Editing a nanobody against a Clostridiaceae DUF1934 domain-containing protein

Target sequence: MSTLKAKKIIDTIDKGIELNPTTIEFKHTEKLIVDGAFEEVETIKALKVLIYLEDSSNKIVIDSKTQGTSYSTDKYKMIANKDADIEINPKEAIEFKCLEGHMKVTATYPIQIENTICGYMCDLERVD

Starting nanobody: EVQLLESGGGEVQPGGSLRLSCAASGFTFSSYYMSWYRQAPGKQREWVSTILYDGTPFYAESVKGRFTISRDNAKNTLYLQMSSLRAEDTAVYYCARNPGQTVYTRRDSRNVWGQGTLVTVKP

In silico complex, binder last:
Amino acid sequence: MSTLKAKKIIDTIDKGIELNPTTIEFKHTEKLIVDGAFEEVETIKALKVLIYLEDSSNKIVIDSKTQGTSYSTDKYKMIANKDADIEINPKEAIEFKCLEGHMKVTATYPIQIENTICGYMCDLERVD
Amino acid sequence: EVQLLESGGGEVQPGGSLRLSCAASGFTFSSYYMSWYRQAPGKQREWVSTILYDGTPFYAESVKGRFTISRDNAKNTLYLQMSSLRAEDTAVYYCARNPGQTVYTRRDSRNVWGQGTLVTVKP
């Protein structure tokens, strides 16, 4: 039962991403054993994610010029599937470029069903 | 058993072209990012190119515009089309299966490697 619920959520997330996917890339530093010695290794990861603007109350003015204005109350979100393996509390900032601008991940929330991670939801901040 | 078998290497004149292939078996090919690496004599292995599940490619700066990575998920085969070859492209080329959603890393212990195919660009 619980495995079936998790599978449905995983499939829903994957389908949602496929409707409007964005490929992002970012640096990730890992600590690995290389030739018997501990070493920090820079890794480049790439994820297919869904980026969207969650702003239900902060469209202050609706007219022909509301588009294209920098708007500090905008809340960009990102959804990634379970395979993204995004650190919940990373020691280094996750930053990337996309069509919406230069983004920084400010929070990562696992999407869980009964201890099964089904995906990730992230808060984004535009850093121009 | 996971296996990666490269082919298509050989000798070529400068400015020439070659197409490398990597036949994959023993795993679900379409579920992995795949890469090409190369190693010139006396040098460390270096990353060349990576391709995502859906065919999105990434390239090292030294090969951009000259090399094209592609994959055929139905045939479990990875390709590297190499054009405008130079003497410095002479190397053993390796097919690799990447860990996770990783484009590039020095984490040799987590990549699965083929045995390589030699490309020689004659001076």

The site on this DUF1934 protein centred on strand residues V41 to K48, alongside T23, E25 and the stretch from D83 to D85. The nanobody's third binding loop, CDR3, paired with the strand through backbone hydrogen bonds, while side chains from CDR1 and CDR2 gathered around target A46. All structures and binding effects described here were predicted by computation, not observed in experiments. Every edit was made to the nanobody, and each candidate was compared with its parent, the best design up to that point.

The first candidate carried T102E, replacing a CDR3 threonine that rested against target T43. It ranked worse and was dropped. No reliable complex emerged, but a longer, charged side chain may have been hard to fit beside the strand.

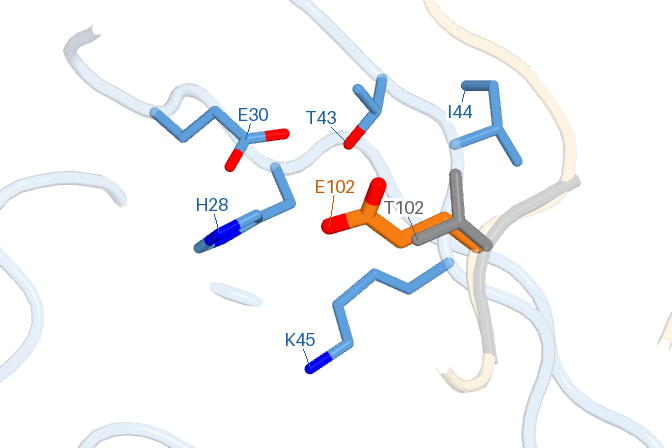
T102E near target T43, I44 and K45, with the old side chain gray, the new one orange and target residues blue. Here and below, any dashes link polar atoms that lie close in one sampled model; the text goes by what most predictions agree on, which may be fewer bonds.

Next came Y33M, F58Y, Q101W and R107V. In CDR1, Y33 had hydrogen-bonded to the backbone of target A46; in CDR2, F58 had touched target E25 and A46. In CDR3, Q101 had paired with target A46 and touched L47 and D83, while R107 lay against target V41. Predicted binding was far weaker. Without a dependable structure, no single edit could be blamed, although methionine could not have supplied tyrosine's hydroxyl.

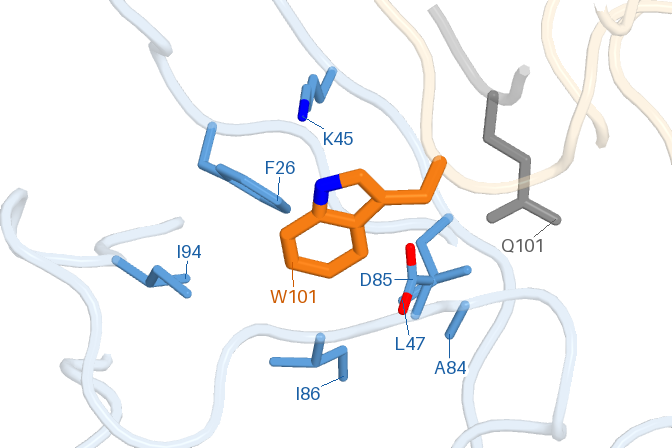
Q101W among target K45, L47, A84 and D85.

L52N changed a CDR2 leucine that sat against target A46. This candidate ranked far worse, and its placement was uncertain. Putting a polar amide beside alanine's methyl group probably spoiled a close hydrophobic fit.

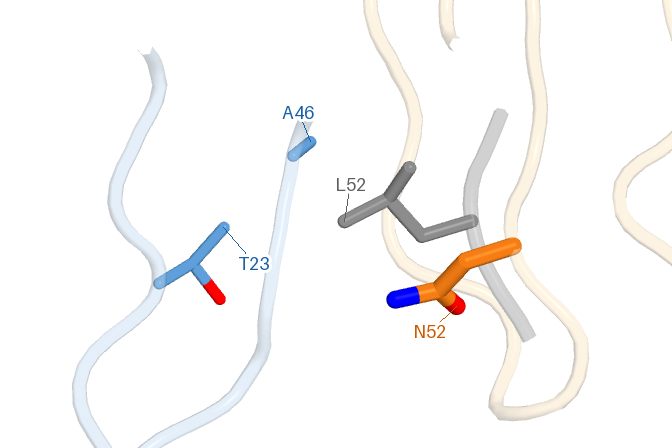
L52N beside target T23 and A46.

Another candidate combined Y33T, T102Y, V103I and R107L. Y33, T102 and R107 had contacted target A46, T43 and V41, respectively; V103 had paired backbones with target I44 and lain along I44 to A46. The combination was expected to reduce affinity sharply. Its contacts could not be assigned, but resizing several side chains along the strand may have upset the pairing.

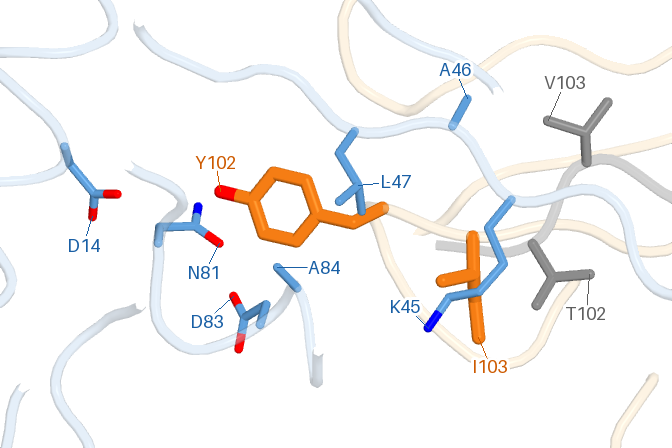
T102Y and V103I laid onto the parent's pose, near target K45, A46 and D83.

T105P and R107D replaced a threonine hydrogen-bonded to target T43 and the arginine against target V41. The pair was predicted to bind much more weakly, with no trustworthy arrangement. Proline lacks both a hydroxyl and a backbone NH and restricts the chain, making it a plausible but unproven cause.

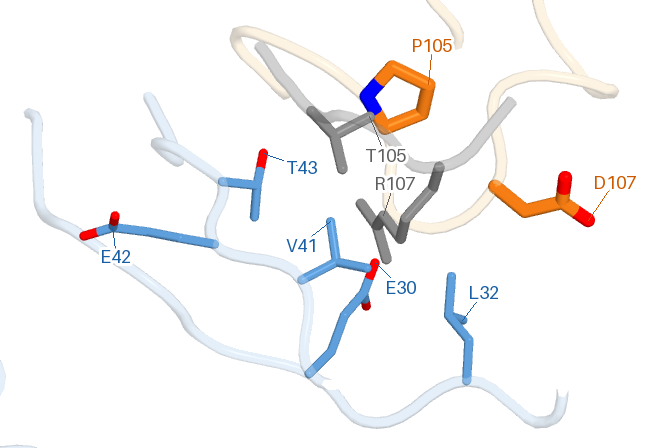
T105P and R107D near target V41, E42 and T43.

Q101L, V103L, Y104D and R106F were tried together. The first three positions had made the backbone bonds to target A46 and I44, and R106 had formed a salt bridge with target E39. The candidate ranked far worse and could not be placed reliably. Backbone pairing depends on the attached side chains fitting too, and these may not have.

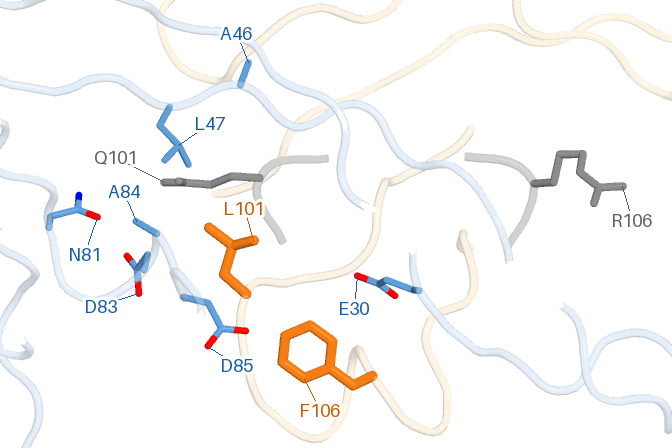
Q101L and R106F laid onto the parent's pose, with target E30, A46, L47 and D83.

Q101N, still on the starting design, removed one methylene from the glutamine that touched target L47 and D83. Predicted binding was stronger, and this became the parent. N101 kept the backbone bond to target A46 and the L47 contact, and added hydrogen bonds to target K45 and the backbones of A84 and D85. The shorter side chain apparently positioned its amide better, outweighing the loss of the salt bridge from binder R106.

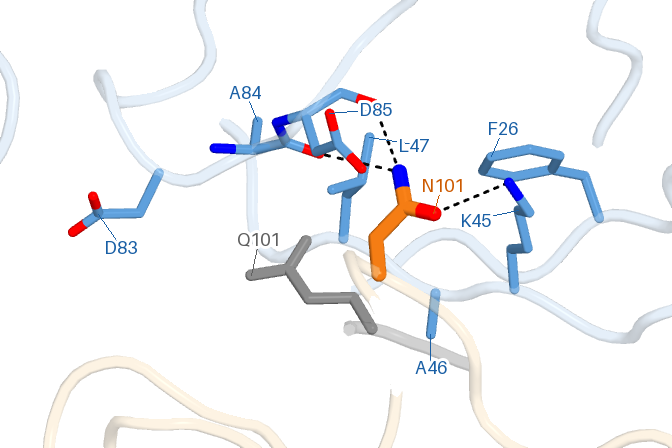
Q101N among target K45, A46, L47, A84 and D85.

Y53D and N101G then removed that asparagine side chain along with a CDR2 tyrosine that, in this parent, hydrogen-bonded to the backbone of target D83. Predicted binding was much weaker, and the complex was uncertain. Lost hydrogen bonds and glycine's flexibility could both have contributed.

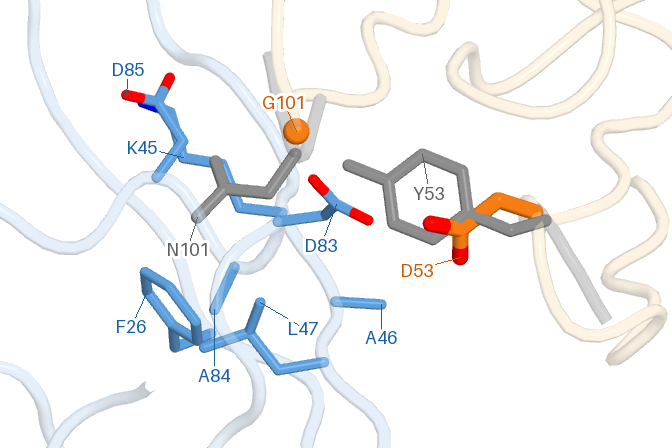
Y53D and N101G laid onto the parent's pose, near target K45, D83, A84 and D85.

The next candidate carried T56I, T105S, R106K and R107D. T56 had grazed target T23 and K48, T105 had bonded to target T43, and R106 had no lasting partner. R107, besides touching target V41, now formed a salt bridge with target E39. The set ranked better, and all four edits were carried forward. I56 settled against target T23, S105 kept the T43 hydrogen bond, K106 brushed target V41 and E42, and D107 touched target L32 and V41 without the salt bridge. Binder N101 exchanged its contacts with target K45 for a bond to the D83 backbone. Better packing by isoleucine may have helped, but no edit was isolated. The tolerance of R107D here cast more suspicion on the earlier proline.

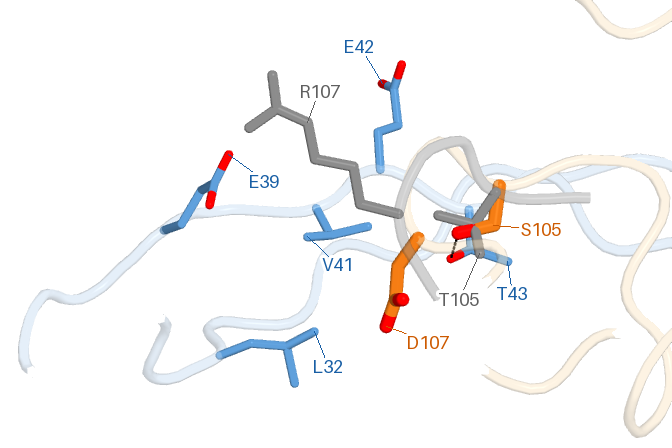
T105S and R107D near target L32, E39, V41 and T43.

Y53D was then tried alone, in a parent where Y53 no longer held a steady contact. It ranked about the same and was not kept. The aspartate found no partner either. This pointed toward N101G as the earlier problem, though the different parents made the comparison imperfect.

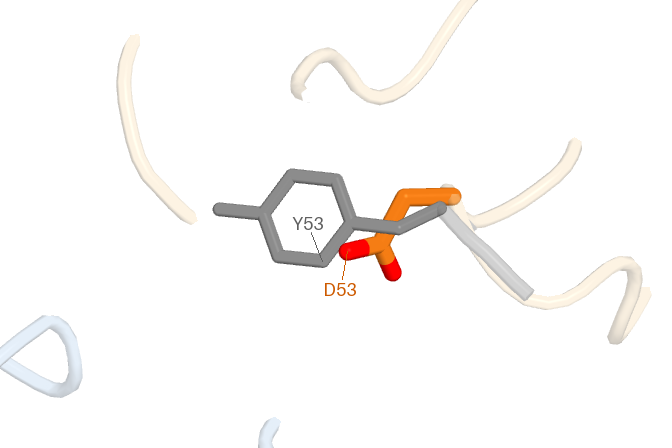
Y53D, with no target residue close enough to be drawn.

In CDR2, D54W and F58Y replaced an aspartate salt-bridged to target K48 and the phenylalanine against target E25 and A46. The candidate was predicted to bind more tightly and became the parent. W54 spread over target T23, L47 and K48 and hydrogen-bonded to T23, while Y58 hydrogen-bonded to target E25. Broad packing and new hydrogen bonds likely repaid the lost salt bridge, though each edit's share was unknown.

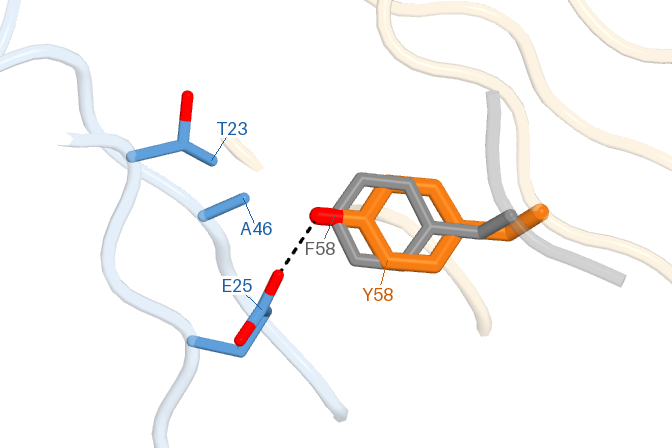
F58Y beside target T23, E25 and A46.

Y33V, N101F, Y104E and S105R followed. Y33 and N101 had both hydrogen-bonded to target A46, Y104 to target I44 and S105 to target T43. These edits were expected to reduce affinity greatly. No reliable structure showed why, but losing the ring at 33 and the amide at 101 while adding bulk at 105 could have disrupted the fit.

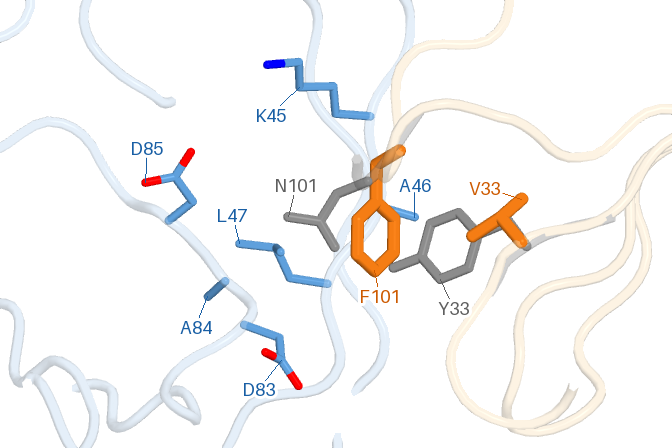
Y33V and N101F laid onto the parent's pose, near target A46, L47 and D83.

L52Y and Y104F altered the leucine against target A46 and the tyrosine whose backbone paired with target I44. The candidate ranked far worse, with its contacts unresolved. Together with L52N, this suggested that position 52 needed both modest size and nonpolar character, although Y104F could also have mattered.

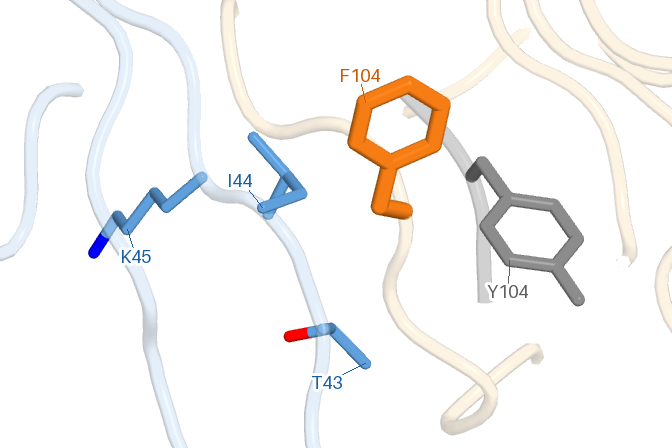
Y104F beside target T43, I44 and K45.

Y33W enlarged the ring that touched target A46 and hydrogen-bonded to its backbone. Predicted binding was far weaker. W33 still touched A46 but lost the hydrogen bond; binder L52 lost its contact with A46, and V103 its contacts with target K45 and A46. New bonds from binder Y104 to target E42 and T43 did not compensate. The larger ring, lacking a hydroxyl, probably displaced its neighbours.

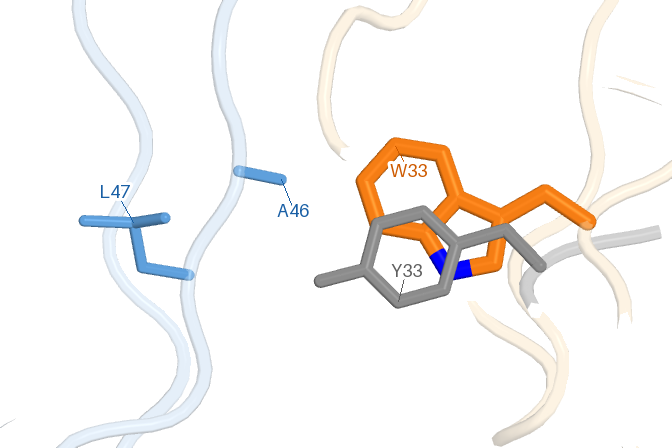
Y33W beside target A46 and L47.

N101W, T102S, Y104F and S105L changed the CDR3 stretch along the strand. N101 had bonded to the backbones of target A46, D83 and A84, Y104 had paired with target I44, and T102 and S105 had contacted target T43. The candidate was predicted to bind much more weakly and gave no dependable complex. Swapping small hydrogen-bonding side chains at 101 and 105 for bulky hydrophobic ones was a possible cause.

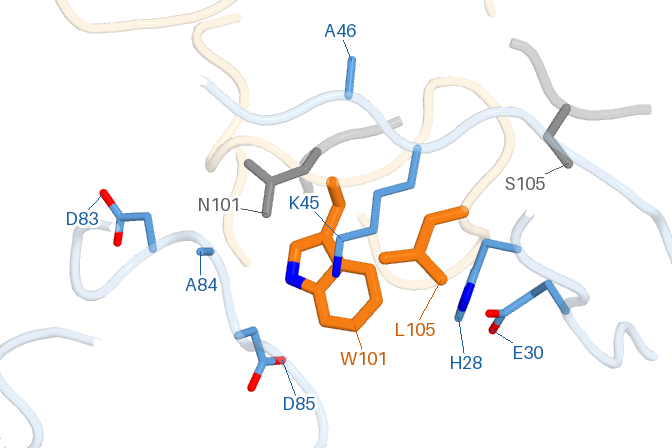
N101W and S105L with target H28, E30, K45, A46 and D83.

The best design carried D54W, T56I, F58Y, Q101N, T105S, R106K and R107D. It ranked far better than the start, with a confidently predicted interface.

Final sequence: EVQLLESGGGEVQPGGSLRLSCAASGFTFSSYYMSWYRQAPGKQREWVSTILYWGIPYYAESVKGRFTISRDNAKNTLYLQMSSLRAEDTAVYYCARNPGNTVYSKDDSRNVWGQGTLVTVKP

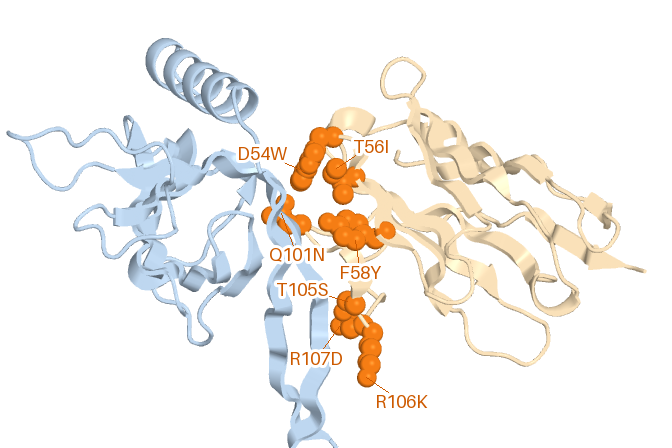
The whole final complex, with the target pale blue, the binder pale orange and side chains that differ from the start as orange spheres.

Overall, the predictions favored a binder whose positions 101, 103 and 104 paired backbones with target A46 and I44, with tyrosine at 33, leucine at 52 and valine at 103 enclosing A46. They favored asparagine at 101 to reach the target backbone around A84, and retained small hydroxyl side chains at 102 and 105 beside target T43. Toward target T23 and E25 there was room for binder W54, I56 and Y58, each supported only in combination with other edits. Binder positions 53, 106 and 107 appeared more forgiving. The clearest things to avoid were tryptophan at 33, asparagine at 52 and glutamate at 102; grouped edits also argued against glycine or large hydrophobic residues at 101, and proline or bulk at 105.